Designing a minibinder against a DUF4377 domain

The DUF4377 domain-containing protein from Flavobacteriaceae poses a problem of mixed chemistry. Its strands and loops place hydrophobic side chains among acidic and basic ones, and any polar group that a binder covers must trade water for a new partner. Every structure and binding outcome described here is computed, not measured.

Target sequence: MRIFFFMICVFLVVSCSKEDNIPVTVVELNIEANQELRYYLGNRPTEGGYSIAKQAKSYRFSEILTDEELGGLTYVYLPKQDFRGTDIVEINLKMSSGNQDFNQQLIVLRITIE

Starting binder, a helical protein of 84 residues: NEFEEEEIAQPLYKELKKLVKARAKGKSVEEAIEIFADLGAEILAGYPSQIADRAAKRFAYLYFKEEKDADKALALFKEKIKAQ

Co-folded model of the target and the binder:
């Protein structure tokens, strides 16, 4: 039984803002200094898409790009040279829910560079 | 549109990556900078600047270990592609 994963998923579902009605997923990631981070986002939605809603601060590369291996979109992060500390990027997903409506999600990546 | 730009830019980045890695094998960083700028200008000259810049920037920042070398490579690329 993976209580930590379930608790994270339950926490994220509960974190779906009651006021904004936007689900928020918080992901904790650890990399070494000067190490590239790749975080798979999923298949490209038919309408809408992924975008960086709040950009990282201490990076040399921070973009969403096509993942040739997985066939979807991946966020790629490379910290500023020799940076150690924490960086945060917020990625917005808009997907068509039918008609004119779009569902929104926010993915918050907390990146620890050590 | 950004989706169409990515669909064109990613294959160009892949081709550029393949060619630069092959030609710069065993070369110095300064030689690799020149090789990238030459190949990049040659391959990307026929594309809108937005697509060319996307592919070139992606290569430079992911390939060169030092930020100063990536910056230098992009500056040289921009000079050479204008001369195309």
């Amino acid at each position: 039984m993976r209580i930590f994963f379930f608790m994270i998923c339950v926490f994220l579902v509960v974190s779906c803002s009651k006021e904004d009605n936007i689900p928020v997923t918080v992901v904790e990631l650890n990399i070494e200094a000067n190490q590239e981070l790749r975080y798979y986002l999923g298949n490209r939605p038919t309408e809408g898409g992924y975008s960086i809603a709040k950009q990282a601060k201490s990076y040399r590369f921070s973009e969403i790009l096509t993942d040739e291996e997985l066939g979807g979109l991946t966020y790629v992060y490379l910290p500023k040279q020799d940076f150690r500390g924490t960086d945060i990027v917020e990625i917005n997903l808009k997907m068509s829910s039918g008609n004119q409506d779009f569902n929104q999600q926010l993915i918050v990546l907390r990146i620890t560079i050590e | 549109n950004e989706f169409e730009e990515e669909e064109i830019a990613q294959p160009l980045y892949k081709e550029l990556k393949k060619l630069v890695k092959a030609r710069a094998k065993g070369k110095s960083v300064e030689e690799a900078i020149e090789i990238f700028a030459d190949l990049g200008a040659e391959i990307l000259a026929g594309y809108p600047s937005q697509i060319a810049d996307r592919a070139a920037k992606r290569f430079a920042y992911l390939y060169f270990k030092e930020e100063k070398d990536a910056d230098k490579a992009l500056a040289l690329f921009k000079e050479k592609i204008k001369a195309q």

Each trial mutates the incumbent, the best binder so far, and is compared with it. All mutations are in the binder.

1. R58F and E67D are tried together. R58, in helix 3, lies against target F61 and L65. E67, in helix 4, touches target R60, forms a salt bridge with target K80 and hydrogen-bonds to the backbone of target Q81. The pair is predicted to be strongly affinity-reducing, with no reliable bound arrangement. Losing arginine's charge or shortening the acid could each be responsible.

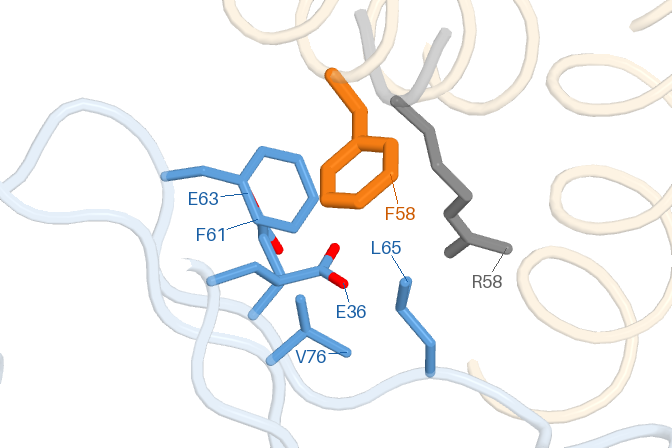
R58F near target F61, E63 and L65, with the old side chain gray, the new one orange and target residues blue. Each close-up shows one of several predicted models, with close polar atoms joined by dashes; the discussion ignores those that don't recur across predictions.

2. F3N, Q10N, Y61K and K65Q are combined. In helix 1, F3 rests on target R44, and Q10 hydrogen-bonds to target T66 and E68. Y61 meets target F61, while the backbone of loop residue K65 bonds to target R60. The modeled complex is greatly destabilized and has no dependable placement. Removing two aromatic rings may cost packing, but the mutations cannot be judged separately.

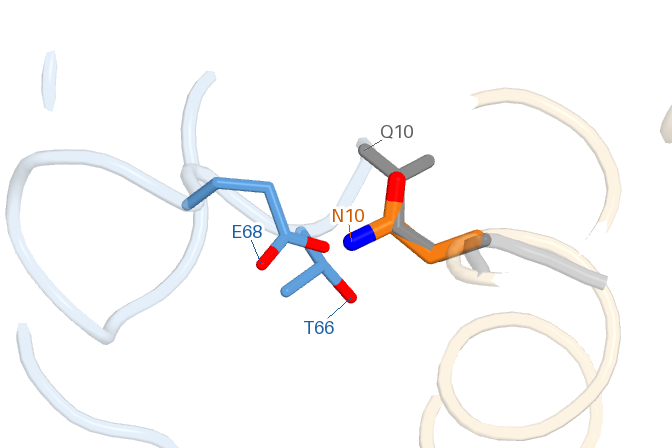
Q10N, laid onto the earlier design's pose, beside target T66 and E68.

3. E6L and Q10N alter two helix 1 residues that hydrogen-bond to the backbone of target T66. The predicted outcome is a steep decline in binding, and the binder's position becomes uncertain. Leucine's side chain cannot form hydrogen bonds, and asparagine may be too short to preserve them.

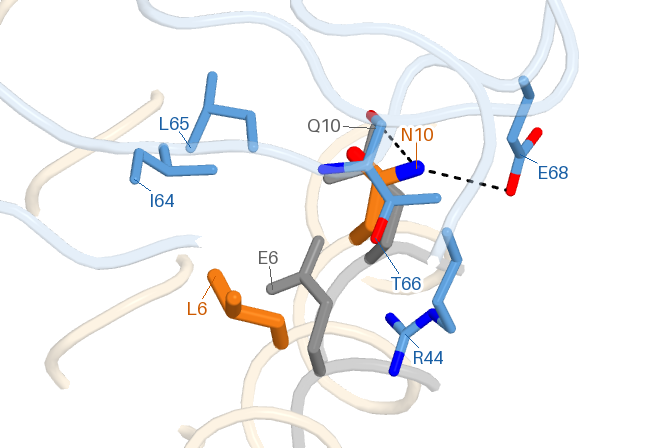
Q10N and E6L near target L65, T66 and E68.

4. E6L is paired with A70G. E6 bonds to target T66, whereas A70, in helix 4, has no steady target contact. This binder is expected to bind far worse than the incumbent, again without a credible pose. The recurrence casts suspicion on E6L, although glycine could also loosen helix 4.

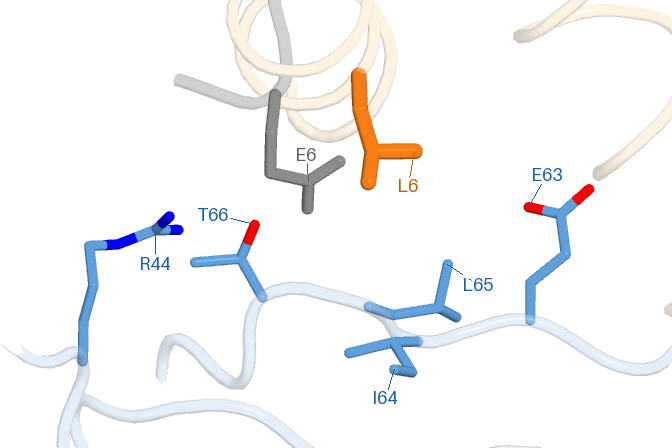
E6L near target I64, L65 and T66.

5. E67H and A70P change the glutamate that meets target R60, K80 and Q81, along with the noncontacting alanine. The variant is predicted to associate less readily, and its docking is unresolved. Histidine lacks the negative charge suited to this basic patch, and proline may distort the helix.

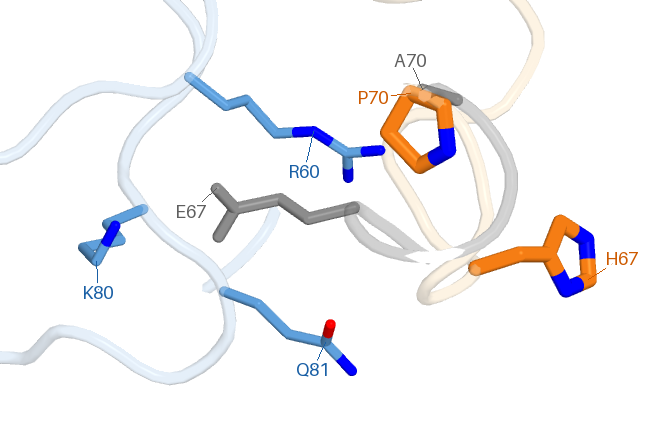
E67H and A70P, laid onto the earlier design's pose, near target R60, K80 and Q81.

6. Q10N and E67Q alter the partners of target T66 and E68 in one region and target R60, K80 and Q81 in another. Predicted binding moves sharply downward, leaving no trustworthy pose. Glutamine keeps glutamate's length without its charge, which may matter, but Q10N confounds the comparison.

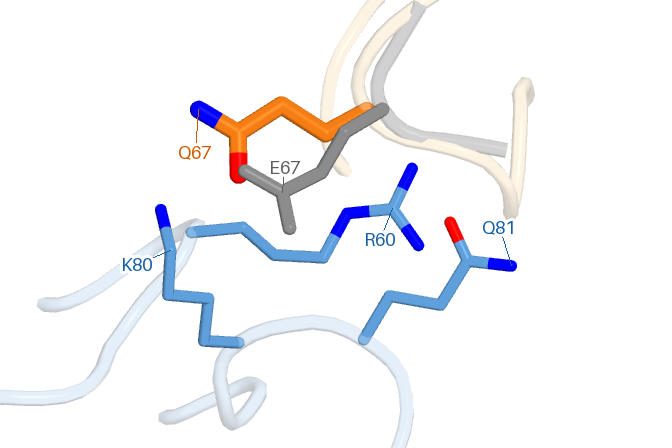
E67Q, laid onto the earlier design's pose, near target R60, K80 and Q81.

7. E7Q, K14S, L62Y and E67K are introduced together. E7 grazes target R44, K14 forms a salt bridge with target E68, L62 contacts target F61, and E67 pairs with target K80. The set is computed to be affinity-reducing, with no well-defined complex. Repulsion between the new lysine and target R60 and K80 is one possible cause.

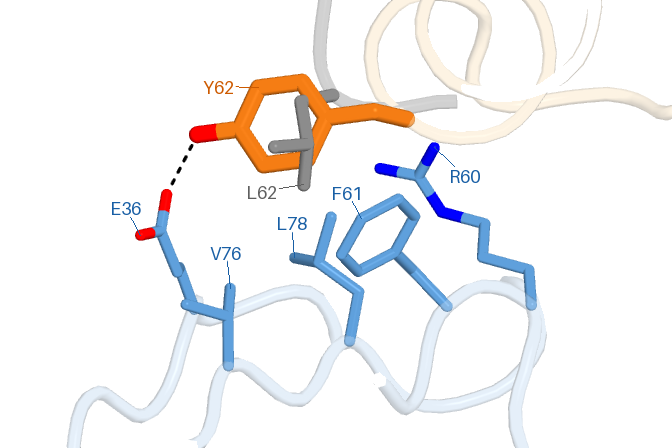
L62Y near target F61, V76 and L78.

8. K14L replaces the helix 1 lysine that lies against target E68 and pairs with its charge. The modeled complex is stabilized, and the variant becomes the incumbent. Leucine still touches target E68 but forms no salt bridge. That ion pair seems dispensable, perhaps because exposed charges are already well solvated, though the contacts do not explain the gain.

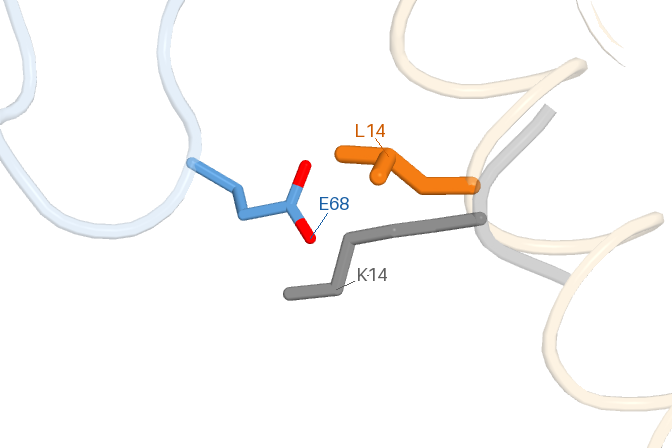
K14L beside target E68.

9. K65P changes the loop residue whose backbone hydrogen-bonds to target R60. The predicted result is a decline, so K65 stays. Proline preserves that bond, but neighboring binder E66 loses its hydrogen bond to target Q81. In this background, a stiffer loop may position E66 less well.

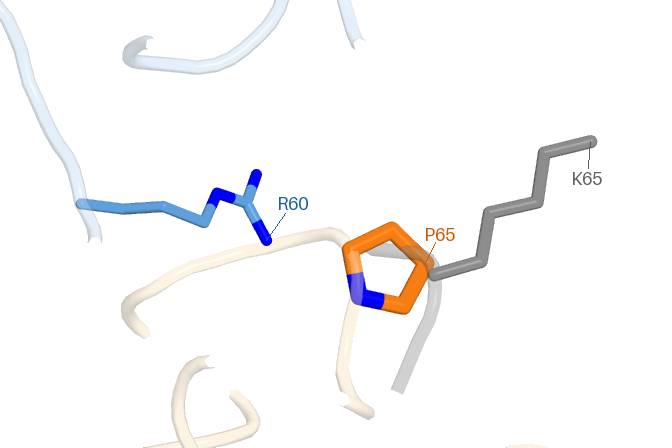
K65P beside target R60.

10. A60V and L62R both lie in helix 3, where A60 makes no steady target contact and L62 leans on target F61. The variant is predicted to bind worse than the incumbent. V60 stays out of contact. R62 still meets target F61 and gains a salt bridge to target E36, but approaches the like charge of target R38. Repulsion may offset the new pairing, or valine may suit the helix poorly.

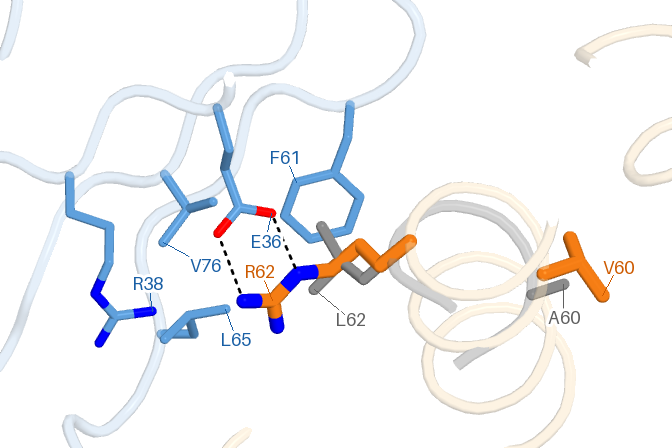
L62R and A60V near target E36, R38 and F61.

11. F3Q and R58M are combined. F3 touches target R44, while R58 covers target F61 and L65 and now pairs with target E63. The variant is expected to associate less readily and is set aside. Q3 has no steady contact, and M58 keeps the packing without the salt bridge. Elsewhere, binder R54 picks up target E63 and Q10 reaches target L65, but E6 loses a hydrogen bond to target T66. The polar losses may outweigh the gains.

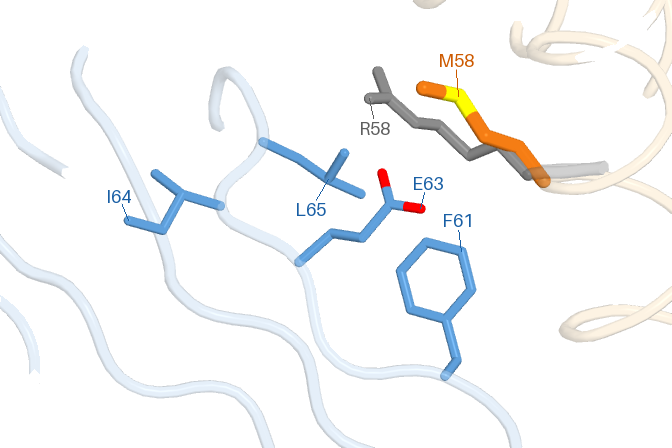
R58M near target F61, E63 and L65.

12. K78R exchanges a helix 4 lysine that has no steady target contact. Predicted binding moves neither up nor down to any clear degree, and the incumbent stands. Arginine also stays clear of the target, as might be expected for a conservative swap outside the interface.

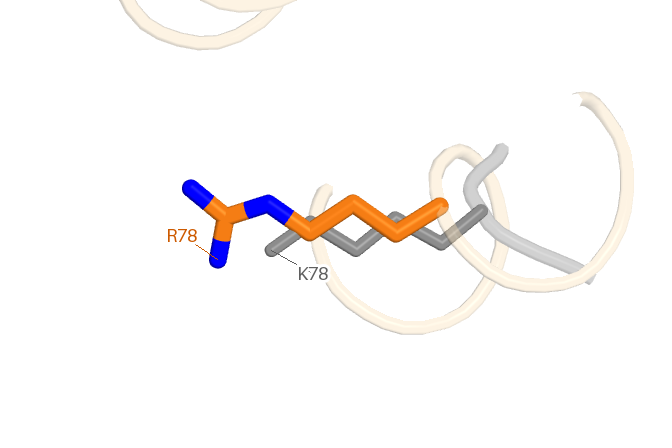
K78R, with no target residue close enough to draw.

13. Q10F is combined with K65P. Q10 touches target T66 and bonds to its backbone, while the K65 backbone bonds to target R60. The pair is predicted to be affinity-enhancing, and both are carried forward. F10 lies across target T66 and E68, and P65 retains its bond. Binder R54 and R58 gain hydrogen bonds to the backbones of target I64 and T66, respectively, although R58 gives up target E63. Binder L62 reaches target V76. Since K65P alone was unfavorable, the ring probably drives the gain, perhaps in cooperation with the proline.

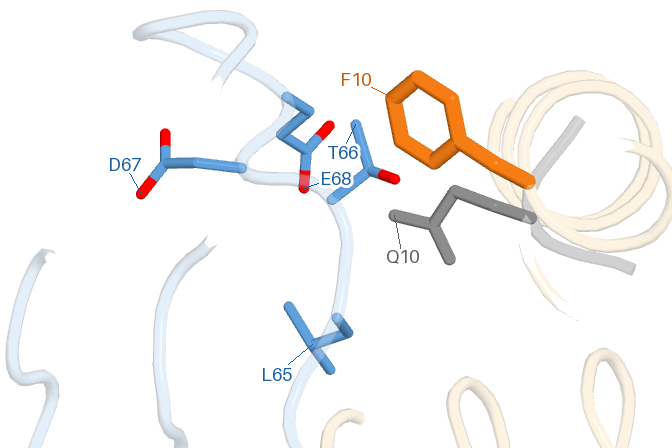
Q10F near target L65, T66 and E68.

14. N1S and D71E change the amino terminus and helix 4, at positions without steady target contacts. The modeled complex is stabilized, and both mutations join the incumbent. Neither new residue engages the target, but binder E67 gains a salt bridge with target R60. The benefit is presumably indirect and cannot be assigned to either mutation.

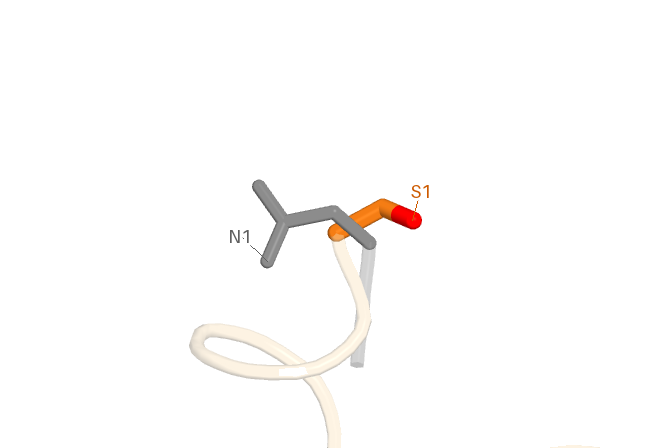
N1S, with no target residue close enough to draw.

15. R54E reverses the charge of a helix 3 residue that pairs with target E63 and bonds to the backbone of target I64. The computed outcome is a large decline, with no reliable pose. Glutamate would likely repel target E63, and it cannot donate a hydrogen bond to a backbone carbonyl.

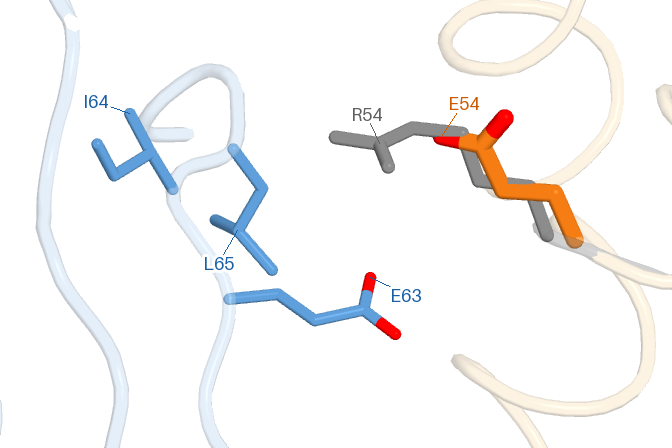
R54E near target E63, I64 and L65.

16. F10W enlarges the ring resting on target T66 and E68. The variant is predicted to bind far worse than the incumbent, and its placement is uncertain. With no contacts to inspect, a plausible inference is that the indole is too bulky for a space that accepts phenylalanine.

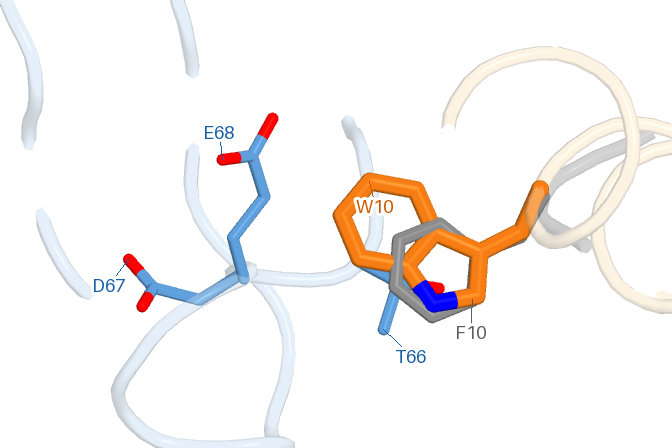
F10W near target T66, D67 and E68.

17. E2Q, F3Q, L14E and K17H all lie in helix 1. E2 has no steady contact, F3 meets target R44, and L14 and K17 touch target E68, K17 through a salt bridge. The variant is predicted to associate more readily and becomes the incumbent. Q2 contacts target S51 and bonds to the backbone of target I52, while Q3 lies against target R44 and L73. Binder E7 gains a salt bridge with target R44, and E6 settles against target T66. E14 only brushes target E68, and H17 and Y13 lose their interactions with it. Better anchoring at the start of the helix may outweigh these losses, but no mutation is isolated, and F3Q also appeared in an unfavorable pair.

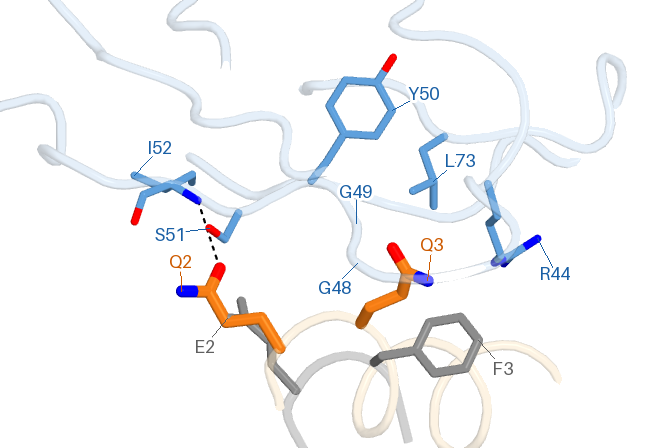
F3Q and E2Q near target R44, S51, I52 and L73.

The design from trial 17 is the best overall, with a confidently modeled interface and predicted binding far better than at the start. It carries N1S, E2Q, F3Q, Q10F, K14E, K17H, K65P and D71E.

Final binder: SQQEEEEIAFPLYEELHKLVKARAKGKSVEEAIEIFADLGAEILAGYPSQIADRAAKRFAYLYFPEEKDAEKALALFKEKIKAQ

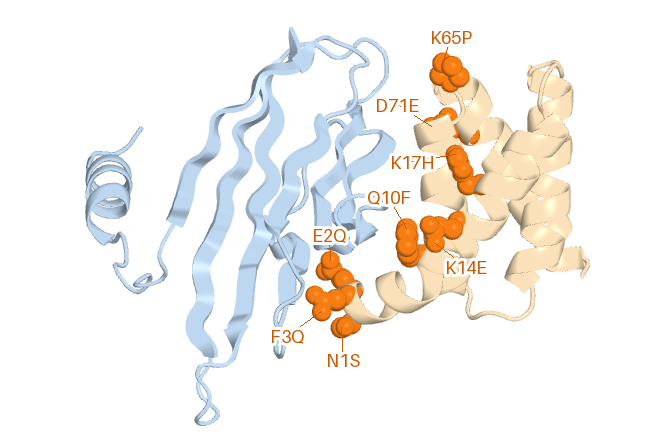
The final complex, with the target pale blue, the binder pale orange and side chains that differ from the start as orange spheres.

For this target, the predictions favor hydrophobic packing bordered by matched charges and hydrogen bonds to the target backbone. In helix 3, binder R54 and R58 supply long, positive hydrogen-bond donors for target E63, E68 and the backbones of target I64 and T66. Binder Y61 and L62 provide aromatic and aliphatic cover for target F61. In helix 1, they favor phenylalanine at position 10, glutamate at 6 for target T66, glutamate at 7 for target R44 and, tentatively, glutamines at 2 and 3. The backbone at binder position 65 holds target R60, binder E66 meets target Q81, and binder E67 offers a long acidic side chain to both.

The clearest things to avoid are an acid at binder position 54, tryptophan at 10, and proline at 65 without phenylalanine at 10. Leucine at 6, asparagine at 10 and replacements at 58, 61, 62 or 67 also fare poorly in the predictions, although they were tested only in combinations.